The target was a bacterial protein containing an inosine monophosphate cyclohydrolase-like domain. Its binding site was made mostly of loops, together with the end of a helix and short stretches of strand.

Target sequence: MTTRAAQAERYLNSLKENVYPGRGIVIGQTPDGSKLVQVYWIMGRSENSRNRVFIQEDNGFLRTEAKDPAKLTDPSLIIYYPVKHLGGAHIVTNGDQTDTIHEALQQGGTFESALASRTYEPDAPNFTPRISGLVDLADEQFAYKLSILKSSGNTEDQTLRYTFTYEKALPGYGHCIHTYAGDGNPLPSFQGEPQLVPLANDAQTIAETYWNALNEENRISLLVKTISLETAEAELLVINKE

Starting minibinder, 69 residues: RLALELEPMDDGSYALSYLHGPPNFRPILREALRIQRALQAQGYAATESSETDDGRKYVVFTLRPREAR

Predicted starting complex, target first:
């Protein structure tokens, strides 16, 4: 077993033991090298946060929606798009900054320039990080990017801004970020750099691996997007909790 | 139909279309992005759609002037 394989397996195992990592993003490459992969999941500890599902749209966008509409009093607080794309650029985030990035790309901006206008969530004392990812098939320098916008020092003074750029994907591996280090009150933000995790070739296997790693009571929904480096075709696979 | 086309429209917009997928989609996508970036630098904004022509899928960017000055 390689050192990289052992490192990736250790982090996957730590996710299995983590009661509440919050929302998470994985971006990486299949072992056969043919596809880039985006994984996104949501978790919730409360009745309100658990009242969410992933809905695919025909155009390849994905939105969140209330699972029980009768319990929703303000749709603007729940409905956002974790997933959008423009041409060969594929966006995944944990919030409405997806639209910020998508609109910037429509106007000639960049992933980085769009995110410079955003910050952590206005949910003191948690200061929930905004986590974002990008795959851009036209990019000649970088295989993918991850971003974390979080409170500096658990205050409202300023936003700590990380962008992690990966020059090359590693076949069979991805990099993982999530909003929280774990459970708590207040919820502790994710610390450090994205962590190496394993990826299978098959989207169903990837989805099952990460779905089953998430705490059974707190998991809500998970998606896997595959983006073929050979054909440009993207496919979405969604798990919603019954 | 060409794999990559830029067509000026009567209303001052452009339609930039390219063949989705193989063969050679990466060079075509990069050239399409270069053209799109050039128009965006001149004040155009891109919206995306797709169309099928003779059994082949094309991505279409409509580039419209973003703001009057």
């Amino acid at each position: 077993m390689t050192t990289r394989a052992a490192q990736a397996e250790r982090y996957l195992n730590s996710l299995k033991e983590n009661v509440y990592p919050g929302r998470g993003i994985v971006i990486g490459q299949t072992p056969d090298g043919s596809k880039l992969v985006q994984v996104y999941w949501i978790m919730g500890r409360s009745e309100n946060s658990r009242n969410r599902v992933f809905i695919q749209e025909d155009n390849g966008f994905l939105r969140t929606e209330a699972k029980d509409p009768a319990k929703l009093t303000d749709p603007s607080l729940i409905i956002y798009y974790p997933v959008k794309h423009l041409g060969g650029a594929h966006i995944v985030t944990n919030g409405d900054q997806t639209d910020t990035i998508h609109e910037a790309l429509q106007q000639g901006g960049t992933f980085e320039s769009a995110l410079a206008s955003r910050t952590y969530e206005p949910d003191a004392p948690n200061f929930t990080p905004r986590i974002s990812g990008l795959v851009d098939l036209a990019d000649e320098q970088f295989a993918y990017k991850l971003s974390i916008l979080k409170s500096s020092g658990n205050t409202e003074d300023q936003t700590l801004r990380y962008t992690f750029t990966y020059e090359k994907a590693l076949p069979g591996y991805g990099h993982c970020i999530h909003t929280y280090a774990g459970d708590g009150n207040p919820l502790p933000s994710f610390q450090g750099e994205p962590q190496l995790v394993p990826l299978a070739n098959d989207a169903q296997t990837i989805a099952e691996t990460y779905w089953n790693a998430l705490n059974e009571e707190n998991r809500i929904s998970l998606l896997v997007k595959t983006i073929s480096l050979e054909t440009a075709e993207a496919e979405l696979l969604v798990i919603n909790k019954e | 139909r060409l794999a990559l086309e830029l067509e000026p429209m009567d209303d001052g917009s452009y339609a930039l279309s390219y063949l989705h997928g193989p063969p050679n989609f990466r060079p075509i996508l990069r050239e399409a992005l270069r053209i799109q970036r050039a128009l965006q630098a001149q004040g155009y904004a891109a919206t995306e759609s797709s169309e099928t022509d003779d059994g082949r899928k094309y991505v279409v960017f409509t580039l419209r002037p973003r703001e009057a000055r």

On one side of the site, binder Q40, A46 and R66 hydrogen-bonded to the backbone of the target's helix end, L105 to Q107. In the middle, binder E48 and F61 met target L86 and G87. On the other side, the binder's helix laid F25, L29, R30 and L33 across the target segments L137 to E140 and L229 to A232. All structures and mutation effects were inferred from computed models of the interface, with nothing measured. Each trial modified the best design so far, called the baseline.

Trial 1 combined F25W, R37V and Q40Y in the binder's helix, and predicted affinity fell. W25 kept the old ring's contacts and added hydrogen bonds to the backbone of target L229 and E230, while V37 reached target G108. Y40, however, traded glutamine's bonds to the backbone of target L105 and Q106 for bonds to E103 and Q107, and the binder shifted. The new contacts may not have repaid that disturbance, though no single mutation could be blamed.

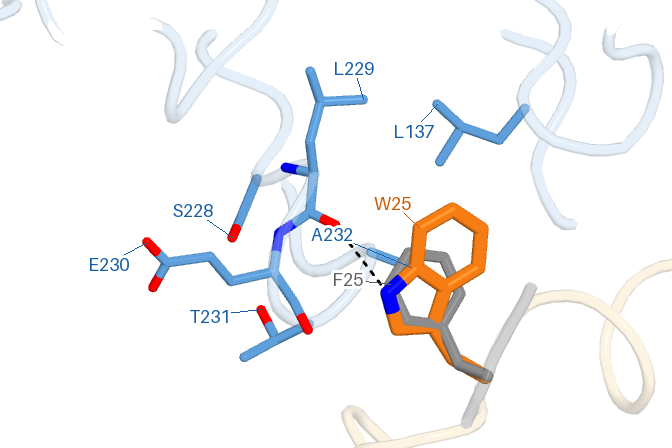
F25W beside target L137 and S228 to A232, with the old side chain in gray, the new one in orange and target residues in blue. Each close-up shows one of several predicted models, with close polar atoms joined by dashes; a bond that most other predictions lack is treated as absent in the text.

Trial 2 placed G21Q in a binder loop and left predicted binding about the same. Glycine had only grazed target T231, whereas glutamine hydrogen-bonded to E233. Neighbouring binder H20 lost its contact with target A232, perhaps cancelling the gain, and the mutation was not kept.

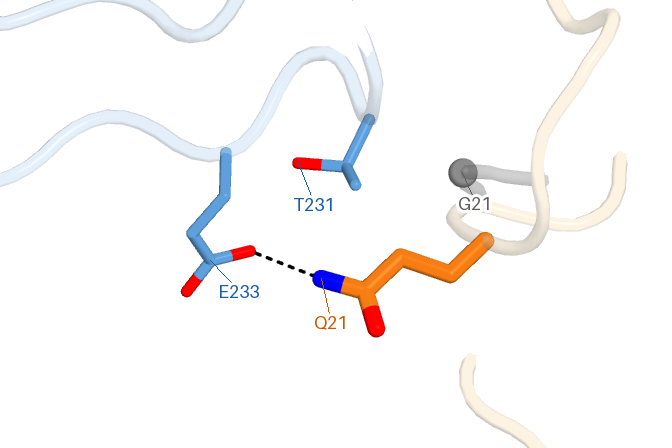
G21Q with target T231 and E233.

With L29F, E48L and R66Q in trial 3, predicted binding was far weaker. The binder could no longer be placed reliably, so only the old contacts offered clues. L29 had rested against target L137 and A138, while E48 and R66 had bonded to the backbone of target G87 and Q107, respectively. A leucine side chain cannot hydrogen-bond, glutamine is shorter than arginine, and phenylalanine needs extra room, so any of the changes could have mattered.

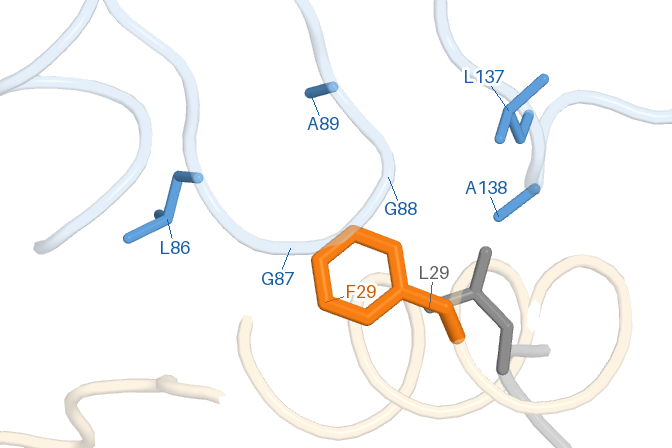
L29F, overlaid on the baseline pose, near target L86 to A89, L137 and A138.

Trial 4 tested E48R alone, and predicted affinity fell sharply. From its binder strand, glutamate had lain against target L86 and bonded to the backbone of G87; with arginine, no dependable arrangement emerged. A carboxylate can accept a hydrogen bond from a backbone amide, whereas arginine is a longer, positively charged donor, so this spot probably needed an acceptor.

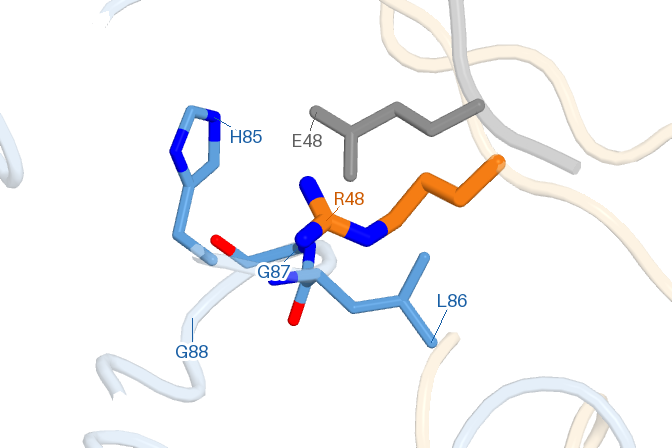
E48R, overlaid on the baseline pose, beside target H85 to G88.

In trial 5, Q40R, A45L and F61M were predicted to weaken binding greatly. Q40 had bonded to the target's helix end, A45 had sat at the fringe of target Q106 and Q107, and F61 had covered target L86 and G87. The variant's position was uncertain. Losing glutamine's fit, crowding the helix end and removing a flat ring were all plausible causes.

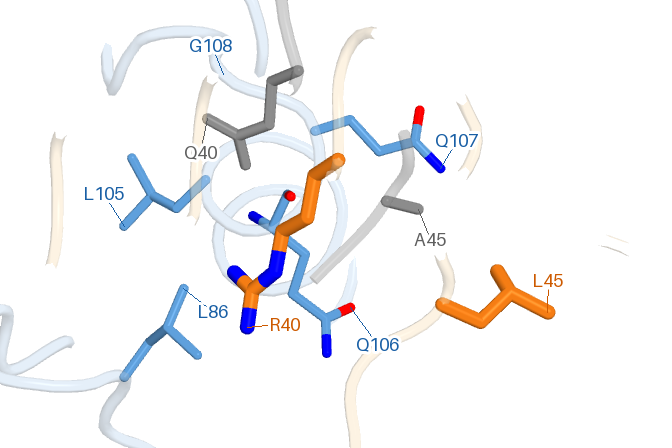
Q40R and A45L with target L86 and L105 to G108.

Trial 6 changed one binder strand with A45Y, A46S and E48F, and the modelled interface deteriorated severely, leaving no trustworthy placement. A46 had bonded to target Q106 backbone to backbone, which serine could in principle also do. Suspicion therefore fell more on the bulky tyrosine and on the loss of E48's bond to target G87.

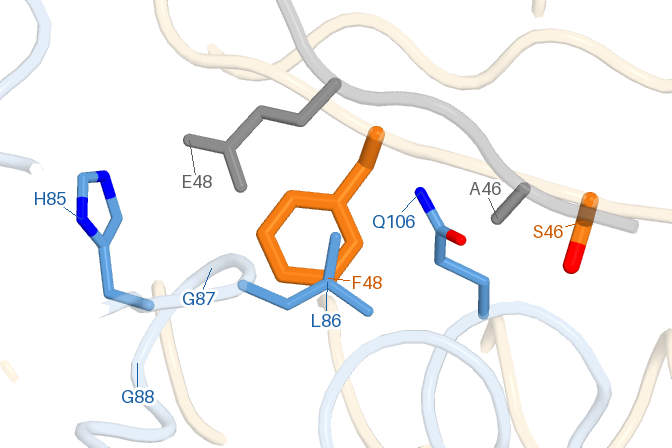
E48F and A46S, overlaid on the baseline pose, near target H85 to G88 and Q106.

Y18F, the sole mutation in trial 7, was predicted to diminish binding. This strand tyrosine had brushed target G87 and G88, while phenylalanine made no lasting contact. The two differ only by a hydroxyl, which may have suited the exposed backbone of the glycine loop, although so faint a contact did not fully explain the loss.

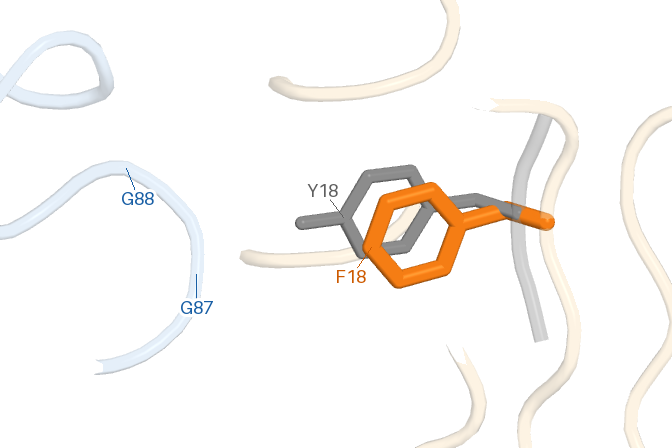
Y18F beside target G87 and G88.

Trial 8 paired F25L with R37L, and predicted affinity dropped steeply. F25 had spread over target L137 and L229 to A232, whereas R37 had no persistent partner on the target. The variant had no reliable docked position. It was tempting to blame the lost ring, but replacing a charged helix residue with a greasy one could also have mattered.

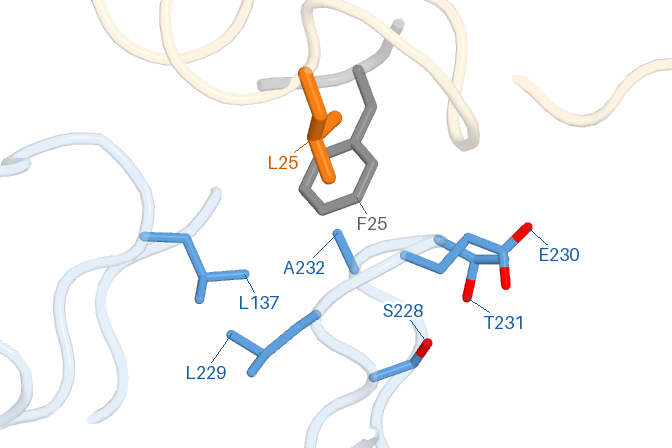
F25L with target L137 and S228 to A232.

Trial 9 brought L29H, Y44L and E48L, and predicted binding was much weaker. Where the binder sat was again unclear. Histidine put a polar ring where leucine had met the nonpolar target L137 and A138, and Y44 had only skimmed target Q106. Every variant lacking E48 had now fared badly, though only trial 4 isolated that position.

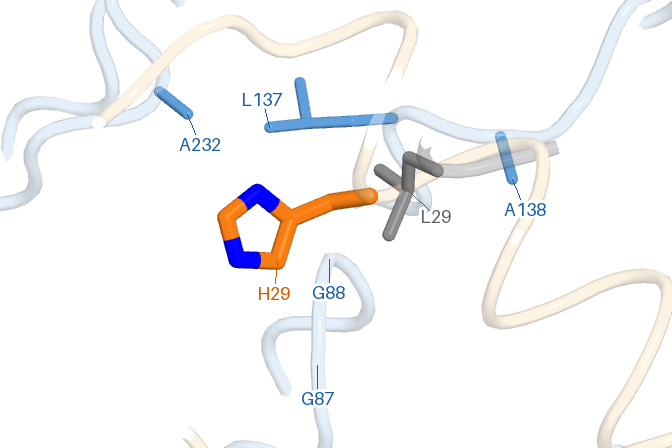
L29H, overlaid on the baseline pose, among target G87, G88, L137, A138 and A232.

Trial 10 brought L2P, L33A and F61N, and predicted affinity rose greatly, making this the new baseline. Binder position 2, in a loop, had no steady hold on the target before or after. A33 only grazed target A138, where leucine had pressed against it, and N61 gave up the ring's contacts with target L86 and G87. These lost contacts did not explain the gain. A smaller residue at 33 may have let the helix settle more comfortably, or proline may have stiffened the start of the chain.

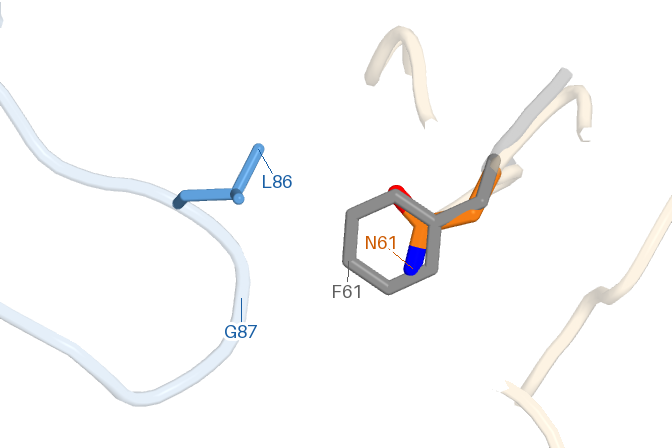
F61N beside target L86 and G87.

Trial 11 reversed one of those mutations with N61F, which was predicted to strengthen binding and was carried forward. The ring again lay on target L86 and G87, where asparagine had found no regular contact. A flat, nonpolar face probably suited a leucine next to a glycine, which leaves its backbone accessible. This also implied that the previous gain came from L2P, L33A or both, in spite of F61N.

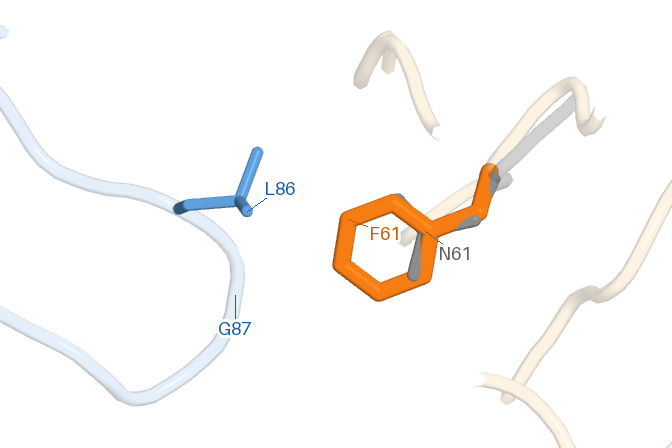
N61F beside target L86 and G87.

Under L29A and A33S in trial 12, the modelled interface deteriorated badly. In this baseline L29 touched target G88, L137 and A138, but alanine scarcely reached A138. Serine at 33 kept the same marginal contact with A138. Lost nonpolar packing at 29 was the more visible explanation, though serine also favors helices less than alanine does.

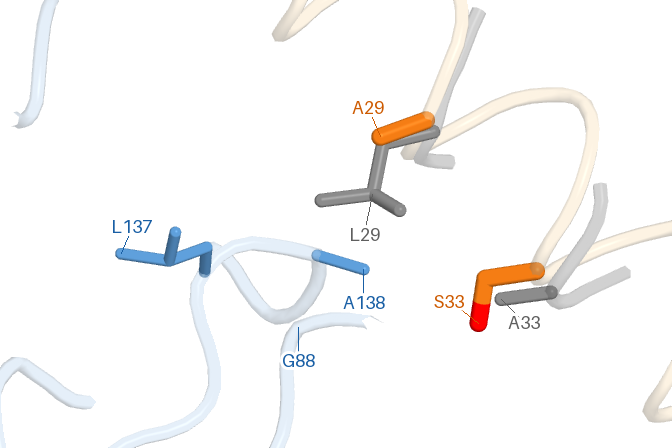
L29A and A33S with target G88, L137 and A138.

Trial 13 joined F25A to Q36M, a pair that was predicted to boost binding and entered the baseline. A25 gave up most of the ring's packing but stayed against target T231 and formed a backbone-to-backbone hydrogen bond with E230. Binder R26 gained contact with target L229, while binder H20, L29 and E48 lost their packing against target A232, G88 and L86, respectively. M36 lightly touched target L86, where glutamine had brushed both L86 and L105.

Alanine may have let the helix backbone approach the target loop, but methionine's share could not be separated. A ring at 25 was evidently dispensable in this background, which raised the possibility that losing R37 had contributed in trials 1 and 8.

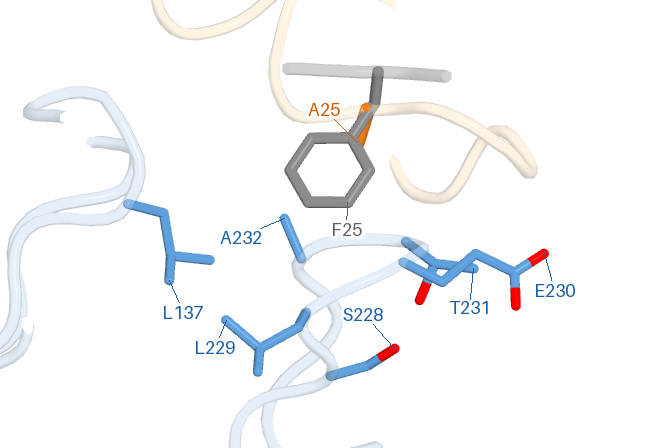
F25A with target L137 and S228 to A232.

After P22H and L29F in trial 14, predicted binding was far weaker. The loop histidine, like proline before it, hardly met target E230 and T231. F29 kept target L137 and reached G88 and A232 but lost A138. The larger ring may have fitted poorly between these segments, or removing proline may have loosened the binder loop.

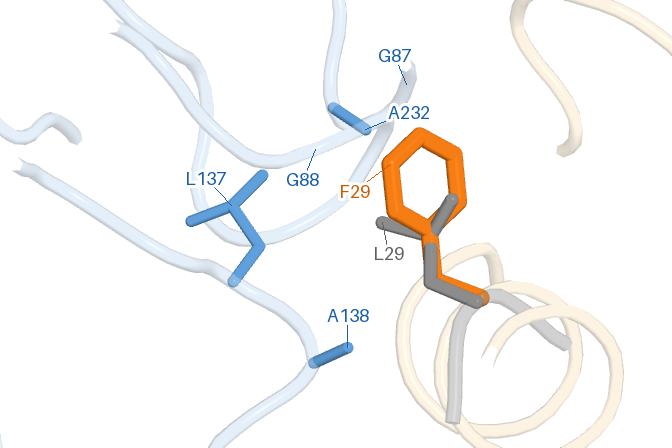
L29F among target G87, G88, L137, A138 and A232.

Trial 15 made L29I alone, and predicted affinity was essentially unchanged, so the baseline kept leucine. Isoleucine held target A138 but lost L137, while binder N24 gained a backbone-to-backbone bond with target E230. An aliphatic side chain of the same size thus appeared to be tolerated.

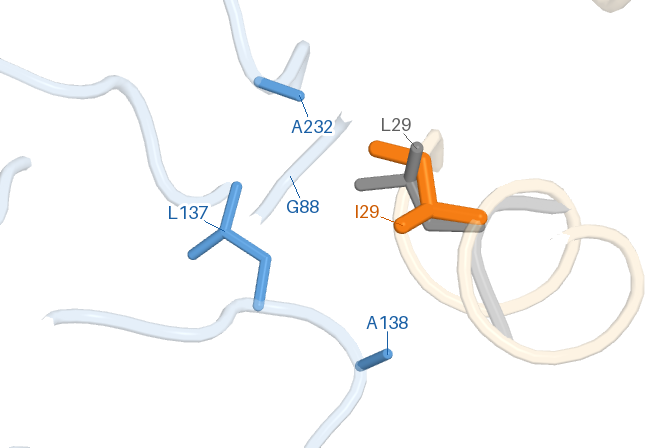
L29I among target G88, L137, A138 and A232.

The best design overall came from trial 13. It differed from the start by L2P, F25A, L33A and Q36M, and its confidently modelled interface was predicted to bind far more strongly.

Final sequence: RPALELEPMDDGSYALSYLHGPPNARPILREAARIMRALQAQGYAATESSETDDGRKYVVFTLRPREAR

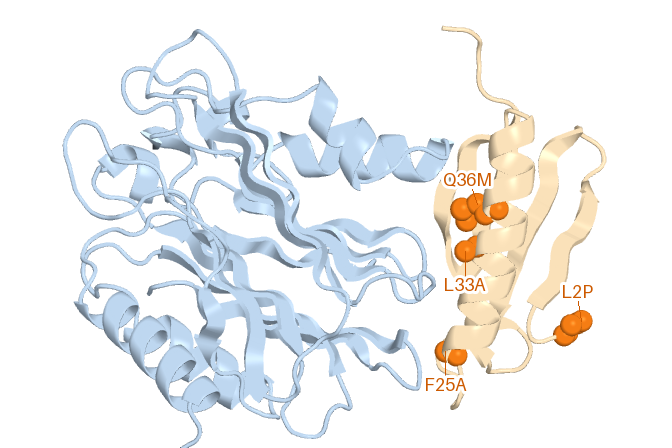
The whole final complex, with the target in pale blue, the binder in pale orange and side chains that differ from the start as orange spheres.

Taken together, the predictions favored a binder that hydrogen-bonded to this target's exposed backbone. Binder Q40, A46 and R66 held target L105 to Q107, E48 held G87, R26 held L137 and A25 held E230. Single mutations gave the clearest support to the residues around the target's L86 to G88 turn: glutamate at binder position 48, phenylalanine at 61 and tyrosine at 18. Evidence for Q40 and R66 came only from their contacts and from combined mutations.

Along the binder's helix, the predictions favored leucine or isoleucine at 29 against target A138, and the best design had R30 in a salt bridge with target E140. Alanine at 25 and 33 accompanied the gains, although neither was tested alone. They argued against replacing E48 or removing Y18's hydroxyl and, less certainly, against a tiny, polar or aromatic residue at 29, a larger one at 40, bulk at 45 or a nonpolar replacement for R37.